Replacements in a minibinder against a dienelactone hydrolase family protein

The target is a dienelactone hydrolase family protein from Actinomycetes.

Target sequence: MPNIIDVVTTPDGTCTVHLFTPDGPESQVPWPAVVMYPDAGGVRDTFEQMAAKLAGFGYAVLLPDVYYRTADWAPFDMATVFSDPKERGRLFSMIGSVTPDRMAADAGAFFDYLAARPEVAGERFGVCGYCMGGRTSLMVAGRLPDRVAAAAS

Starting binder sequence: SDETFITTVTMILIFIDDDGNVDIVIVEAEIYRSGDTLTAKVIHIDGEEAIERNPRYRRFFEAMLELTLDYLA

Every structure and binding outcome described here is computed, not measured.

The first mutant is D46E, in the binder's third strand, where D46 makes no lasting contact with the target. It is predicted to bind about as strongly as the running best, which at this point is the starting design. E46 also stays clear of the target, so lengthening the side chain while keeping its charge probably changes little. D46 is kept.

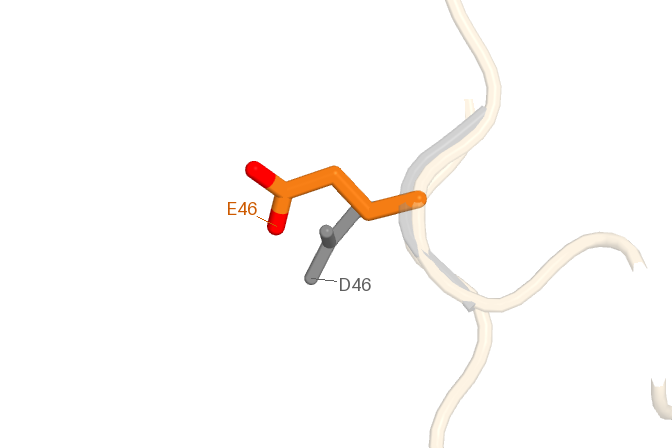
Close-up of D46E, with the old side chain gray and the new one orange; target residues, blue in these close-ups, are too distant to be drawn. Each close-up shows one of several predicted models, with close polar atoms joined by dashes; the discussion ignores those that don't recur across predictions.

Y71F removes a hydroxyl near the end of the binder's second helix. Y71 hydrogen-bonds to target D39 and rests against D39, F47, M50 and Y130. The complex is predicted to form less readily. F71 keeps the contacts with F47, M50 and Y130 and adds C131, but loses D39 altogether. The ring alone appears insufficient, likely because the hydroxyl gives the target's carboxylate a partner beside a hydrophobic patch. Y71 stays.

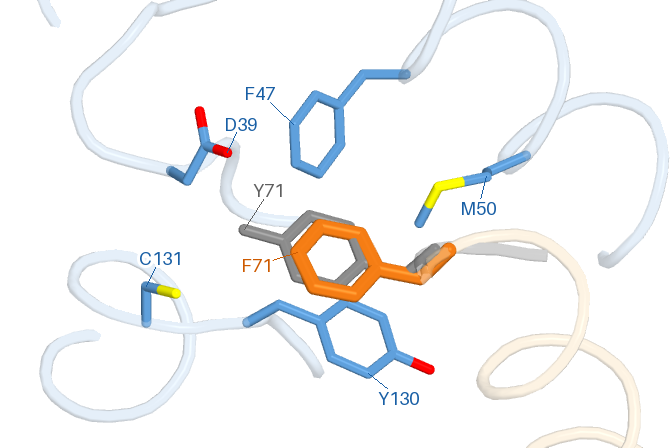
Y71F with target D39, F47, M50, Y130 and C131.

I51L changes a residue of the binder's first helix that has no persistent target contact. The replacement is expected to leave the binder on par with the running best. L51 does not engage the target either, and binder I16 loses its contact with target V148 at no evident cost. These similar hydrophobic side chains seem interchangeable here, and I51 is retained.

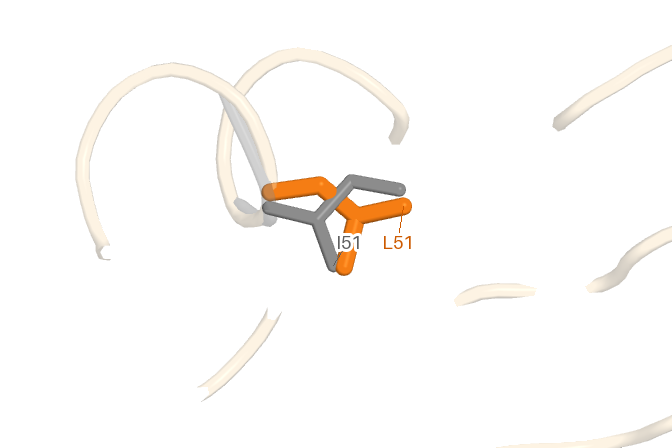
Close-up of I51L, with no target residue near enough to draw.

Next is D70Y in the second helix, where D70 lies against target K53 and forms a salt bridge with it. Against the running best, the prediction is roughly equivalent binding. Y70 hydrogen-bonds to target Q49 and lies along Q49, M50 and K53. Its salt bridge is gone, as is the one from binder E66 to K53. The added surface and hydrogen bond plausibly offset the lost charge pairs. D70 is kept.

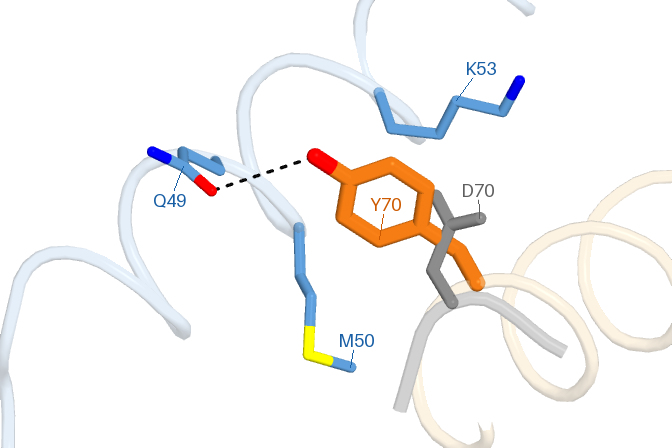
D70Y with target Q49, M50 and K53.

D2N removes a negative charge from the loop at the binder's N-terminus, where D2 has no regular contact with the target. This mutant is predicted to bind more strongly than the running best. N2 makes no such contact either. Elsewhere, binder D70 stops nestling against target K53, though their salt bridge remains. The contacts do not explain the gain. D2N is carried forward as the running best.

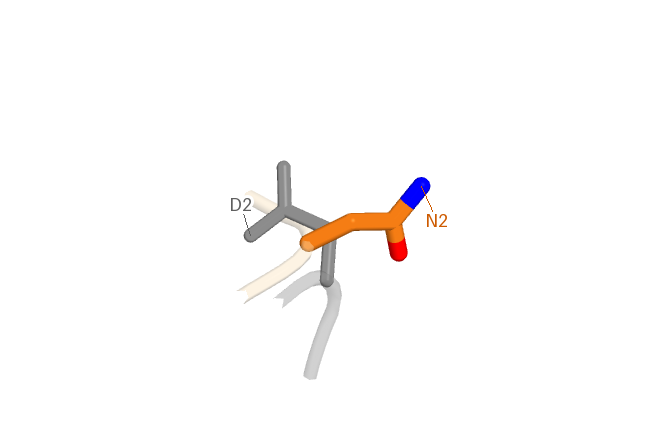
Close-up of D2N, which has no target residue within drawing range.

L13F enlarges a side chain in the binder's first strand, where L13 sits against target A152. With this replacement the modelled complex forms less readily. F13 still meets A152, while the second helix rearranges its contacts: binder F60, T68 and D70 gain packing against target V34, Y130 and K53, respectively, and binder M64 loses target L54. The bulkier ring may disturb how the helix is seated. L13 stays.

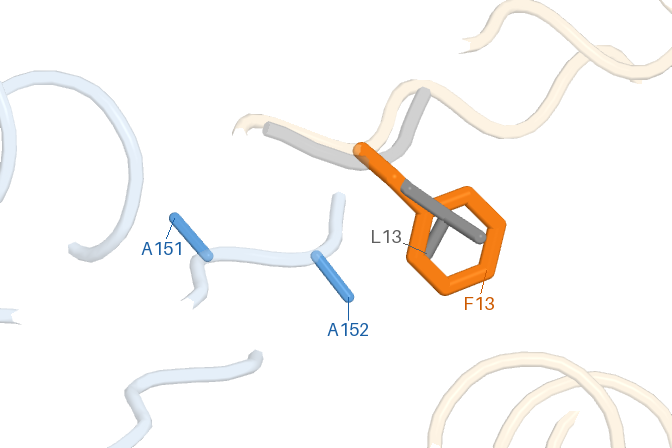
L13F with target A151 and A152.

D18W lies in the loop after the first strand, where binder D18 forms a salt bridge with target R124. The replacement is predicted to make the binder inferior to the running best. W18 only grazes R124, and binder D70 regains its close contact with target K53. A large neutral ring that finds little to lie against is probably a poor exchange for a charge pair. D18 is retained.

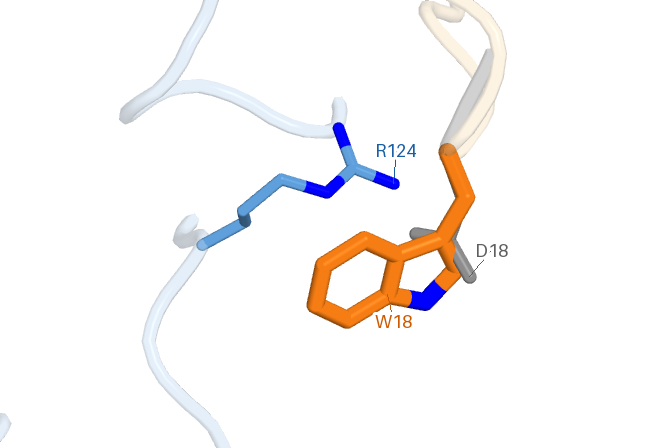
D18W with target R124.

Y71M puts a flexible chain in place of the binder tyrosine that bonds to target D39 and contacts F47, M50 and Y130. Compared with the running best, computed binding is worse. M71 reaches M50 and Y130 but neither D39 nor F47. Binder L67 loses target M36 and binder T68 loses its backbone hydrogen bond to Y130, while D70 again settles against K53. Hydrophobicity alone apparently cannot replace the ring and hydroxyl, so Y71 is kept.

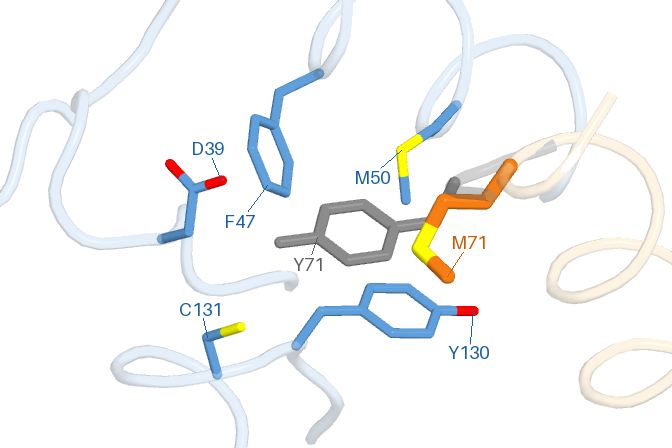
Y71M with target D39, F47, M50, Y130 and C131.

D17E lengthens an acidic residue in the binder's first strand that only brushes target R124. The mutant is predicted to bind less strongly than the running best. E17 makes no better contact with R124, and binder I14 loses target L138. The strand may shift a little, though the contacts leave the cause uncertain. D17 stays.

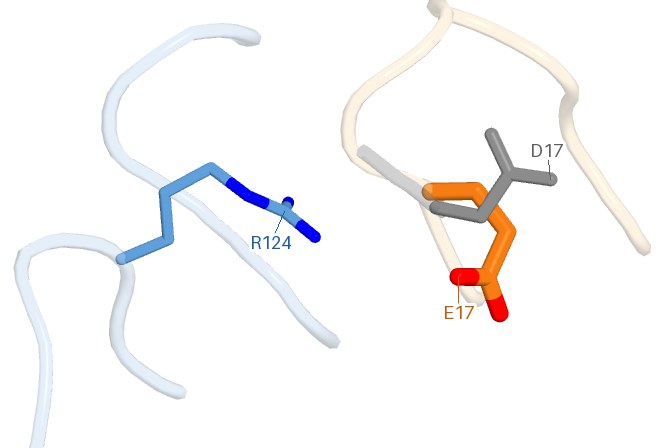
D17E with target R124.

E66L makes a second-helix position hydrophobic. In the running best, binder E66 leans on target F57. The complex is expected to form about as readily as before. L66 leans on F57 too, while binder D70 gains packing against target K53 and binder L67 loses target M36. The carbon portion of either side chain can probably serve the aromatic ring, with little need for the charge. E66 is retained.

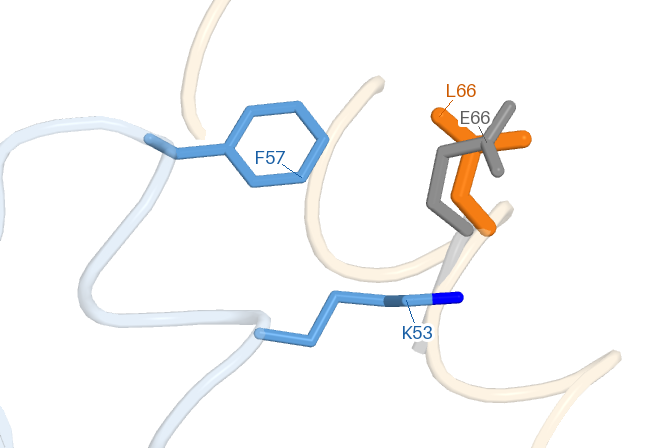
E66L with target K53 and F57.

E62N shortens and neutralizes a residue of the same helix that makes only glancing contact with target F57. In the prediction, the resulting binder is inferior to the running best. N62 is just as marginal a partner for F57, so the contacts offer no explanation. Asparagine generally suits helices less well than glutamate, which could contribute. E62 is kept.

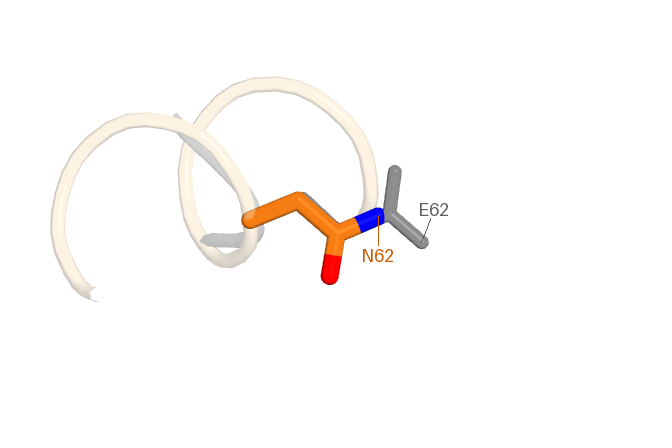
Close-up of E62N, with no target residue close enough to appear.

F15P falls in the binder's first strand, where F15 covers target A150. Its neighbors I14 and I16 make backbone hydrogen bonds to target A151 and A149. Predicted binding is far worse than for the running best. P15 hardly reaches A149 or A150. Binder Y57 now contacts A150 and hydrogen-bonds to the A149 backbone, and binder R56 comes close to the like charge of target R124. Binder M64 and L67 lose target L54 and M36, respectively. Proline lacks an amide hydrogen and restricts the backbone, so it likely distorts the strand as well as removing the aromatic cover. F15 stays.

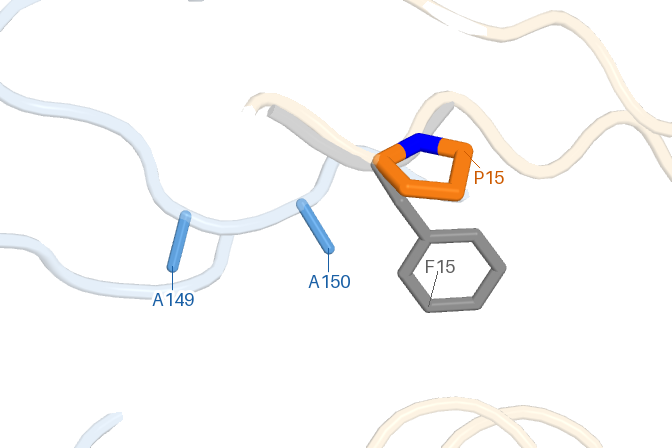
F15P with target A149 and A150.

Y71N places a small polar side chain where the binder's tyrosine meets target D39, F47, M50 and Y130. This mutant is computed to bind less strongly than the running best. N71 touches only M50. Binder L67 loses target M36 and L54, while D70 regains its packing against K53. Asparagine can donate a hydrogen bond, but seems too short to reach D39 or fill the site. Y71 is retained.

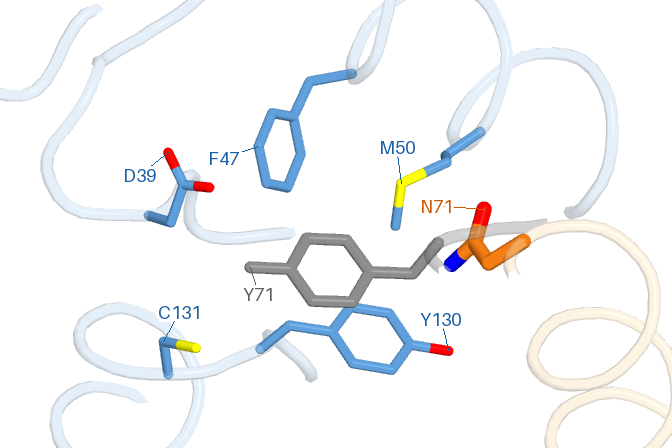
Y71N with target D39, F47, M50, Y130 and C131.

F60A removes a ring from the binder's second helix. F60 fits against target Y59, A150 and A152 and has a hydrogen bond to Y59 involving the backbone. The complex is predicted to form less readily. A60 retains only a faint contact with Y59. Binder I16 loses target V148 and binder L67 loses target M36 and M50, although D70 closes on K53. The target's small alanines presumably leave room that a large binder side chain has to fill. F60 is kept.

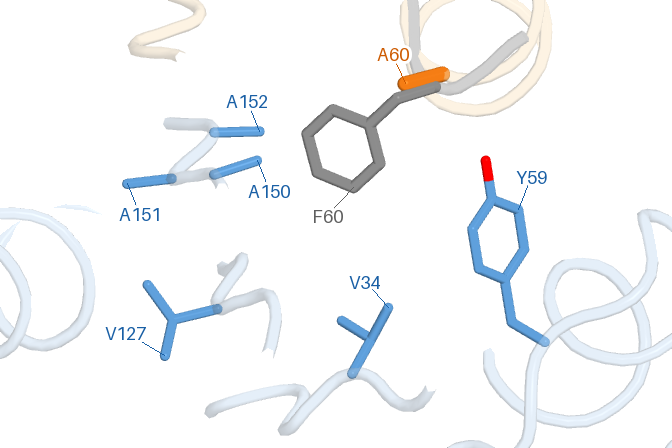
F60A with target V34, Y59, V127, A150, A151 and A152.

Y71D puts a carboxylate in place of the binder side chain that bonds to target D39 and lies among F47, M50 and Y130. The modelled binder is inferior to the running best. D71 contacts only M50, binder L67 loses target M36, and binder T68 loses its backbone hydrogen bond to Y130. Like F71, M71 and N71, it lacks the bond to D39, which may be their shared weakness. Charge repulsion from D39 could add to it here. Y71 stays.

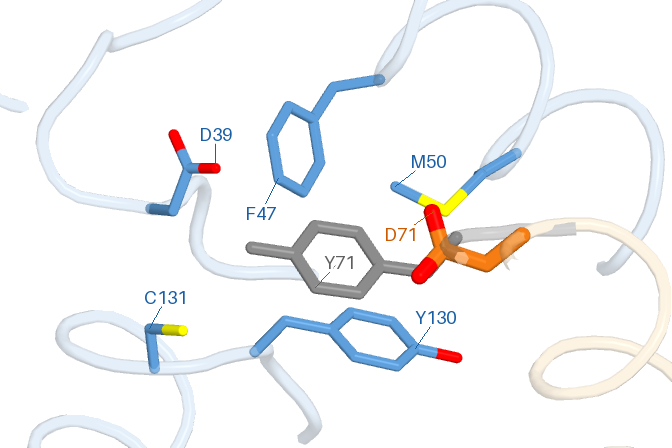
Y71D with target D39, F47, M50, Y130 and C131.

T68D changes a second-helix residue that hydrogen-bonds to target Y130 through both backbone and side chain. Against the running best, the prediction is better binding. D68 only skims Y130, and binder L67 loses target M36 and M50. These losses do not account for the improvement, but they suggest that the threonine's hydrogen bonds are dispensable. T68D joins D2N in the running best.

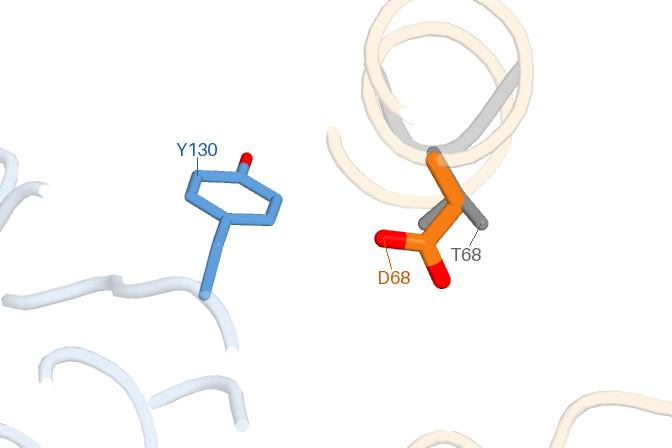
T68D with target Y130.

F60Y adds a hydroxyl to the binder ring that sits against target Y59, A150 and A152. The mutant is predicted to bind about as strongly as the running best. Y60 preserves those contacts and the hydrogen bond to Y59, and adds one to the backbone of target V127. Together with F60A, this suggests that the ring matters most, and the new bond may only repay the cost of taking a hydroxyl out of water. F60 is retained.

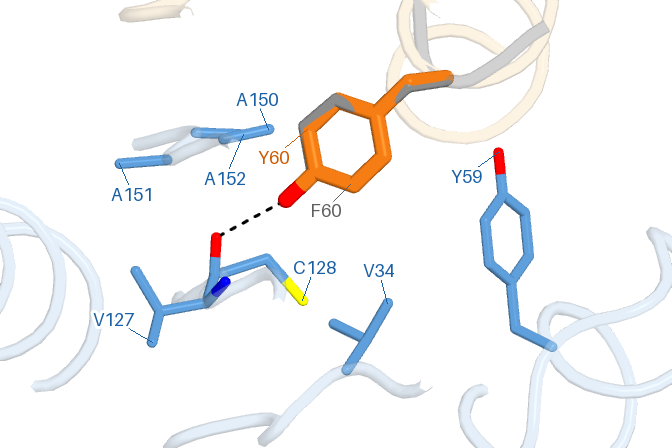
F60Y with target V34, Y59, V127, C128, A150, A151 and A152.

The best design overall is D2N+T68D. It is predicted to bind far better than the starting design, and its interface is modelled with confidence.

Final binder sequence: SNETFITTVTMILIFIDDDGNVDIVIVEAEIYRSGDTLTAKVIHIDGEEAIERNPRYRRFFEAMLELDLDYLA

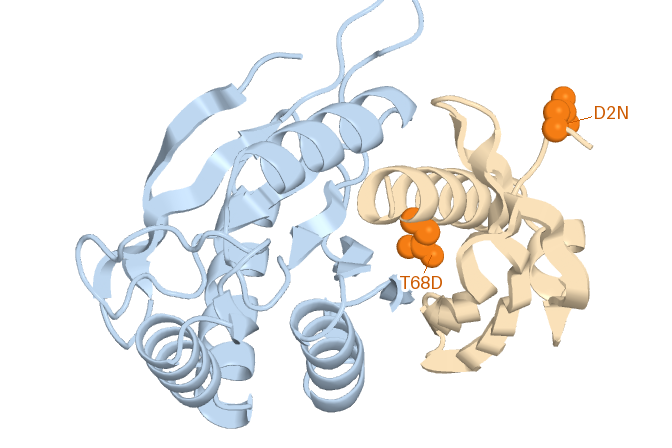
The whole final complex, with the target pale blue, the binder pale orange and the side chains changed by D2N+T68D as orange spheres.

The predictions favor a binder that offers this target both a strand and a helix. Along the strand, binder I12, I14 and I16 pair through their backbones with target S153, A151 and A149. Hydrophobic side chains at 13 to 16 cover target A152, L138, A150, P145 and V148, and an acidic residue at 18 meets target R124. Leucine is preferred to phenylalanine at 13 and aspartate to glutamate at 17. Tryptophan at 18 and especially proline at 15 are to be avoided.

On the helix, the predictions favor an aromatic ring at binder position 60, either phenylalanine or tyrosine, over target Y59, A150 and A152. At 71 they favor tyrosine, whose ring fits among target F47, M50 and Y130 while its hydroxyl reaches D39. Smaller side chains fare worse at both sites, as does asparagine at 62. Binder A63, M64 and L67, which are not varied here, supply nonpolar surface around target F57, L54 and C128. Positions 66 and 70 accept either the original acids or leucine and tyrosine, respectively. Asparagine at 2 and aspartate at 68 are also favored, although the modelled contacts do not reveal why.